Mutations in a nanobody against ribosomal protein S17

The target is 30S ribosomal protein S17 from the Patescibacteria group: MKTYLATVVANKMPKTVVVERVIKKTHPIYKKVLLREHRLKVHTEEPLNIGDVVEIAQTRPLSKDKHFRVVSKVSLEKKV

The starting binder is a 124-residue nanobody: QVQLVESGGGLVQAGDSLTLSCAASGRTDSIYWMGWFRQHPGKEREFVASIISENGRTYYADSVKGRFTISRDDVKNMVYLQMNSLKPEDTAVYYCAALASYYYYGGVSAEGYWGQGTQVTVSS

Residues are numbered sequentially along each chain, not by an antibody scheme. The site lies largely on the target's strands and has a mostly nonpolar surface, including Leu5, Val53, Val74 and Leu76, and a charged region around Glu20, Lys24 and Glu37. All three binder CDRs and the framework residues Phe37 and Trp114 contact it. Both the structures and the binding changes come from prediction, and neither is measured in the lab. Each mutant is built on and compared with the baseline, the best design so far.

1. Y59I+G107E+V108N is predicted to bind more weakly. In the baseline, CDR2 Tyr59 rests against target Thr7, Ile50 and Gly51, and CDR3 Gly107 grazes target Lys2 and Thr3. Neighboring Val108 lies against target Thr3, Tyr4, Leu5 and Glu55, with a backbone hydrogen bond to Thr3. The mutant cannot be placed reliably, and the three effects cannot be separated.

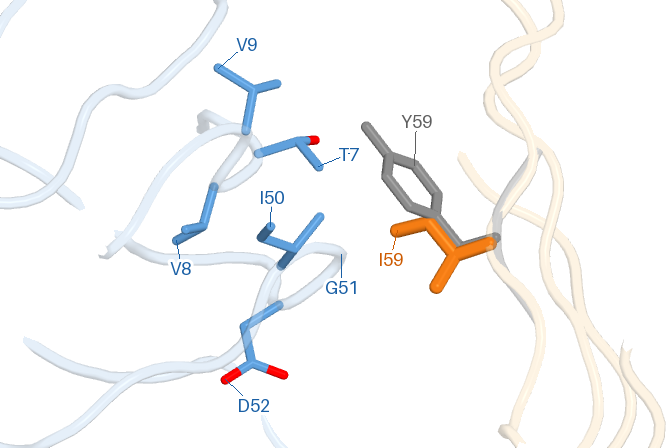
Y59I overlaid on the baseline pose near target Thr7, Ile50 and Gly51, with the old side chain gray, the new one orange and target residues blue. Each close-up shows one of several predicted models, with close polar atoms joined by dashes; the text counts only contacts that most of the models share.

2. Y32K is inferior by the score. CDR1 Tyr32 covers target Leu5 and Val53 and hydrogen bonds to target Thr7. No dependable pose emerges with lysine, which probably cannot replace a ring that combines nonpolar contact with a well-placed hydroxyl.

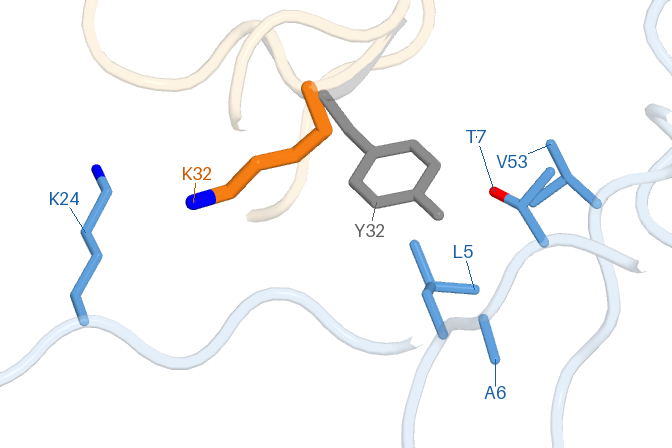
Y32K overlaid on the baseline pose near target Leu5, Thr7 and Val53.

3. Y32R+Y59L+V108I comes out far behind in the prediction. It removes the binder's rings beside target Leu5 and Ile50 and enlarges the valine beside target Thr3. The binding geometry is uncertain, and any of the three mutations could be responsible.

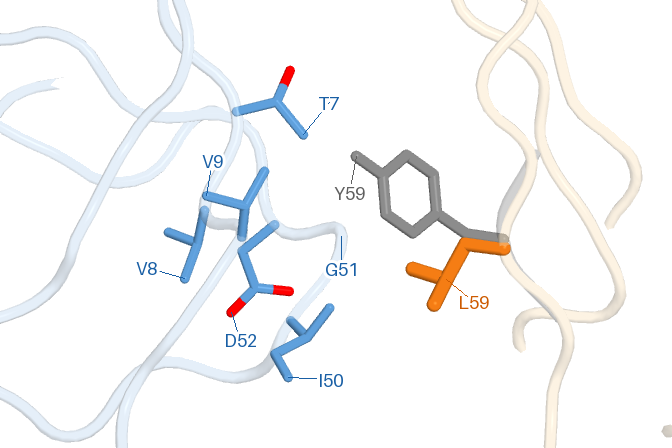
Y59L overlaid on the baseline pose near target Thr7, Ile50 and Gly51.

4. N55P+L99W+Y103F is predicted to impair binding severely, and its position on the target is unresolved. Proline cannot donate the hydrogen bonds that CDR2 Asn55 makes to target Glu20 and Glu37. Tryptophan may crowd the space CDR3 Leu99 fills against target Val53, Val74 and Leu76. Phenylalanine lacks the hydroxyl of CDR3 Tyr103, which touches target Tyr4 and hydrogen bonds to the backbone of target Leu5.

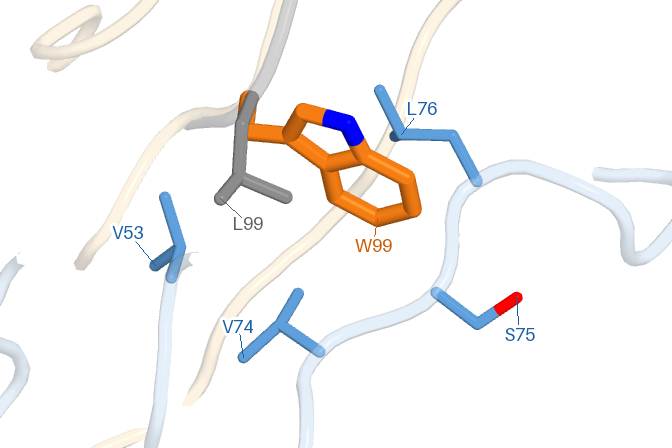
L99W overlaid on the baseline pose near target Val53, Val74 and Leu76.

5. Y59E is computed to be strongly unfavorable. The mutant has no reliable placement, but a carboxylate is probably a poor substitute for the binder's ring on the uncharged patch of target Thr7, Ile50 and Gly51.

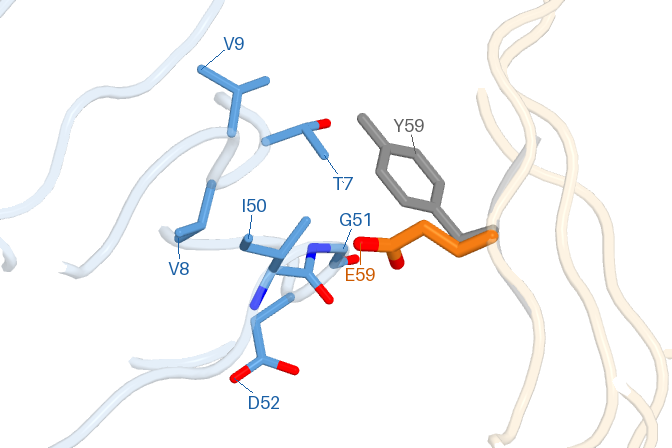
Y59E overlaid on the baseline pose near target Thr7, Ile50 and Gly51.

6. Y59F is predicted to bind much more tightly and becomes the baseline. Binder Phe59 keeps the contacts with target Thr7, Ile50 and Gly51, while binder Glu54 no longer lies against target Lys24. The contacts do not explain so large a gain. One inference is that the tyrosine hydroxyl, lacking a hydrogen-bond partner on the target, is costly to bury.

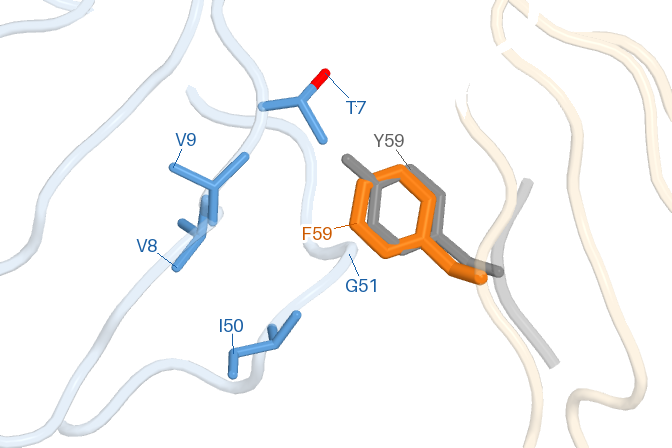
Y59F beside target Thr7, Val9, Ile50 and Gly51.

7. S53R+E54D+A110V is superior by the score, and all three mutations are carried forward. In CDR2, Asp54 keeps the glutamate's contact with target Val22 and adds packing and a salt bridge with target Lys24. Arg53 brings a like charge near that lysine, where serine had no steady contact. In CDR3, Val110 sits firmly against target Leu5, which alanine only brushed. Binder Arg57 also gains a salt bridge to target Glu37. The added contacts plausibly outweigh the repulsion, but no single mutation can be credited.

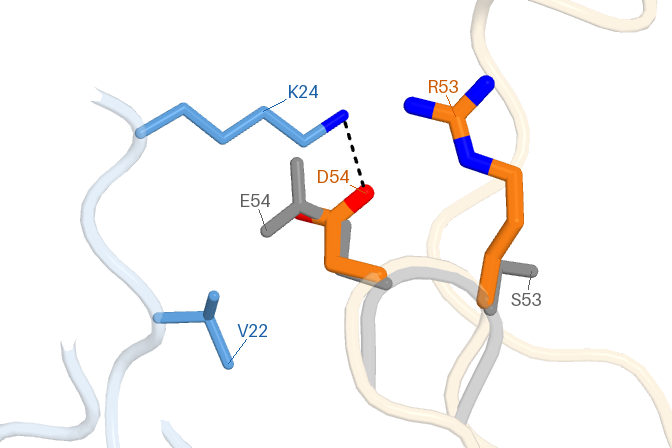
E54D and S53R beside target Val22 and Lys24.

8. Y102D is predicted to bind much more weakly. Neither residue at this CDR3 position has a stable target contact, so the effect appears indirect. Binder Tyr103 and Val108 lose their hydrogen bonds to the backbone of target Leu5 and Thr3, and Val108 leaves target Tyr4, suggesting a shifted loop. New contacts from binder Trp33 to target Val53 and binder Ile52 to target Thr7 apparently do not compensate.

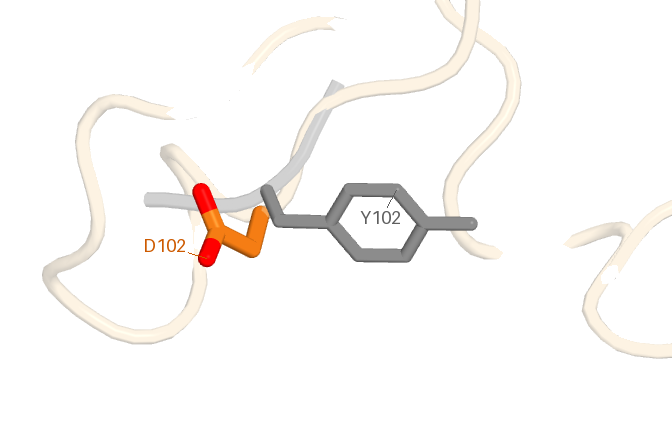
Y102D, with no target residue near enough to draw.

9. F59Y comes out behind in the prediction. In the current baseline, binder Phe59 also reaches target Val9, while tyrosine touches only target Thr7, Ile50 and Gly51. The reversion supports the inference that this patch prefers a ring without a hydroxyl.

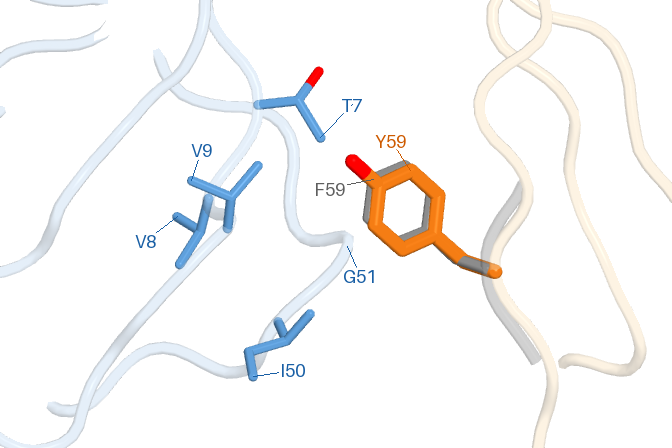
F59Y beside target Thr7, Val9, Ile50 and Gly51.

10. V108T is far inferior by the score. Binder Thr108 hydrogen bonds to the backbone of target Thr3 but loses valine's packing against target Thr3, Tyr4, Leu5 and Glu55. Binder Tyr103 also loses both its target contacts, although binder Tyr32 gains a hydrogen bond to the backbone of target Thr7. Because threonine and valine are similar in shape, the added polarity probably loosens this part of CDR3.

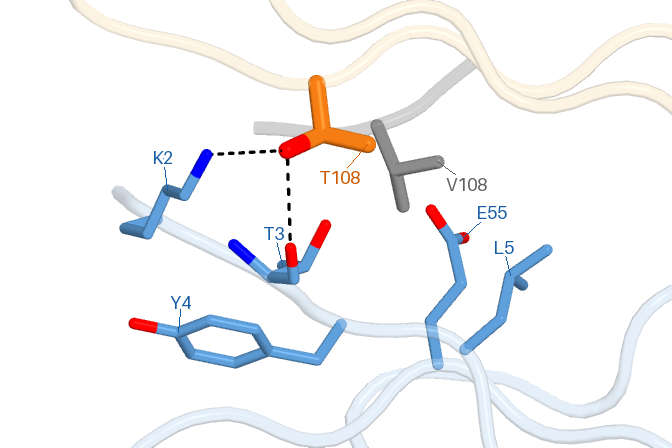
V108T beside target Thr3, Tyr4, Leu5 and Glu55.

11. G106S leaves predicted binding essentially unchanged and is not kept. CDR3 Gly106 skims target Met1, Lys2 and Thr3, whereas serine forms a backbone-to-backbone hydrogen bond with Thr3. A bond at this probably exposed edge may gain little over bonding to water.

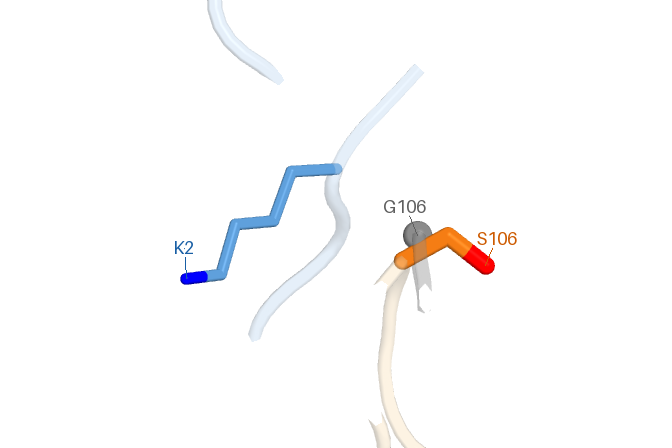
G106S beside target Lys2.

12. G112A is level with the baseline in the prediction and is not adopted. The new CDR3 methyl group turns a glancing contact with target Leu76 into a closer one, and binder Trp33 and Ile52 gain contacts with target Val53 and Thr7, respectively. Several binder residues already surround that leucine, so further coverage may add little.

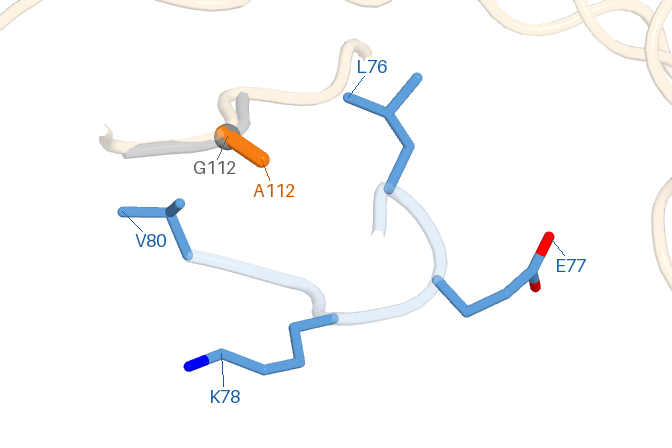
G112A beside target Leu76, Glu77 and Lys78.

13. A98V+Y102D+Y105P is computed to be about neutral, and the baseline stands. Within CDR3, Val98 only brushes target Leu76, as alanine does, Asp102 has no steady contact, and Pro105 newly grazes target Lys2. Binder Ile52 gains contact with target Thr7. The backbone interactions lost with Y102D alone survive here, so the cost of that mutation seems to depend on the rest of the loop.

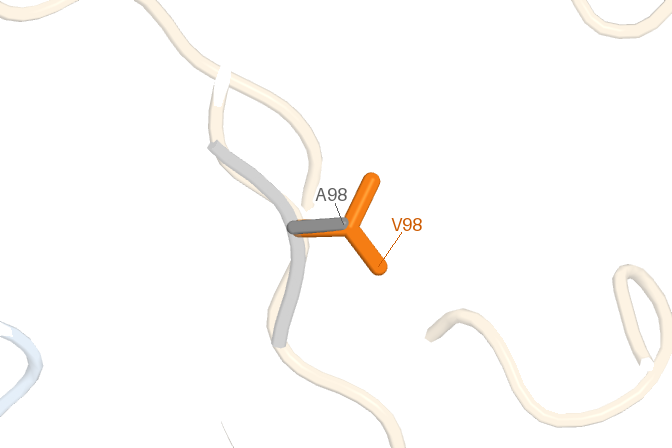
A98V, with no target residue near enough to draw.

14. L99S is predicted to impair binding greatly. Binder Leu99 spans target Val53, Val74 and Leu76, and the serine mutant yields no trustworthy pose. A small polar side chain probably leaves this hydrophobic cluster unfilled.

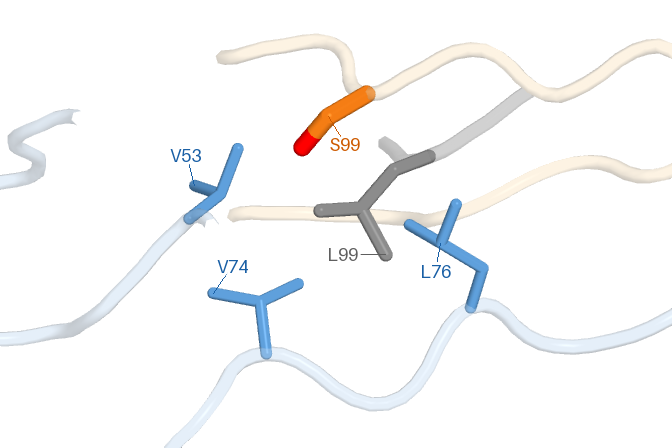
L99S beside target Val53, Val74 and Leu76.

15. A98V+A100L+Y105P is comparable to the baseline by the score and is not retained. Binder Val98 and Pro105 again touch target Leu76 and Lys2 only lightly, and binder Ile52 again meets target Thr7. CDR3 Leu100, like alanine, makes no lasting target contact, so its added bulk presumably has little to act on.

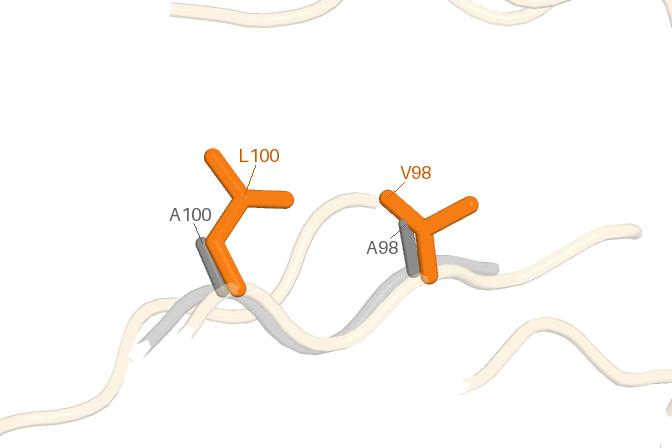
A98V and A100L, with no target residue near enough to draw.

16. Y32L+N55H+G112Q is computed to be highly unfavorable, with no well-defined complex. Leucine cannot make binder Tyr32's hydrogen bond to target Thr7. Histidine may fit poorly where binder Asn55 meets target Glu20, Val22 and Glu37, and glutamine adds polar bulk near target Leu76. Their separate contributions are unknown.

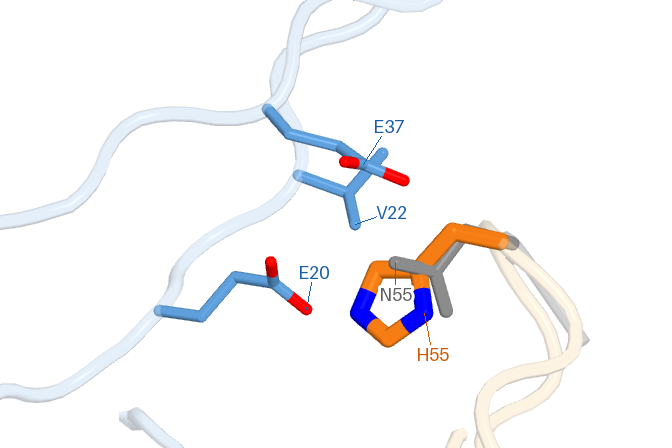
N55H overlaid on the baseline pose near target Glu20, Val22 and Glu37.

17. F59Y+L99M+V110I comes out far behind in the prediction. Binder Tyr59 and Met99 keep their predecessors' contacts, and binder Ile110 reaches target Glu55 and Val74 as well as Leu5, so lost contacts do not explain the result. F59Y, computed to be unfavorable alone, probably contributes. Tyr59 touches target Val9 here, which suggests that its drawback is the hydroxyl more than the loss of that contact.

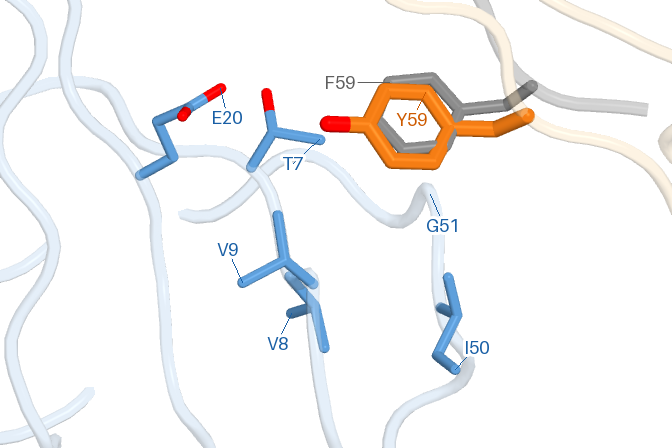
F59Y beside target Thr7, Val9, Ile50 and Gly51.

The best design is mutant 7, which carries S53R+E54D+Y59F+A110V relative to the start. It is predicted to bind much more tightly than the starting nanobody, with moderate confidence in the modelled interface.

Its sequence is: QVQLVESGGGLVQAGDSLTLSCAASGRTDSIYWMGWFRQHPGKEREFVASIIRDNGRTFYADSVKGRFTISRDDVKNMVYLQMNSLKPEDTAVYYCAALASYYYYGGVSVEGYWGQGTQVTVSS

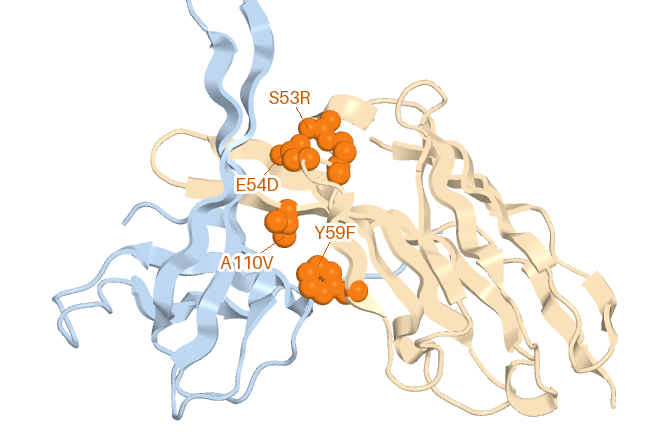
The final complex, with the target pale blue, the binder pale orange and the side chains that differ from the start as orange spheres.

The predictions favor a binder that covers this target's nonpolar surface with closely matched side chains. The clearest preferences are phenylalanine at binder position 59 against target Thr7, Val9, Ile50 and Gly51, leucine at 99 against target Val53, Val74 and Leu76, and valine at 108 against target Thr3, Tyr4 and Leu5. Tyrosine at binder position 32 supplies both packing and a hydrogen bond to target Thr7.

Other features of the best design are not tested individually. Binder Tyr103 and Val110 engage target Leu5, while binder Asp54 pairs with target Lys24, and binder Asn55 and Arg57 with target Glu20 and Glu37.

The predictions disfavor charge at binder positions 32 and 59, a hydroxyl at 59, 99 or 108, and changes that break the hydrogen bonds from CDR3 to the backbone of target Thr3 and Leu5. Small added contacts at the rim, as at binder positions 106 and 112, bring no computed benefit.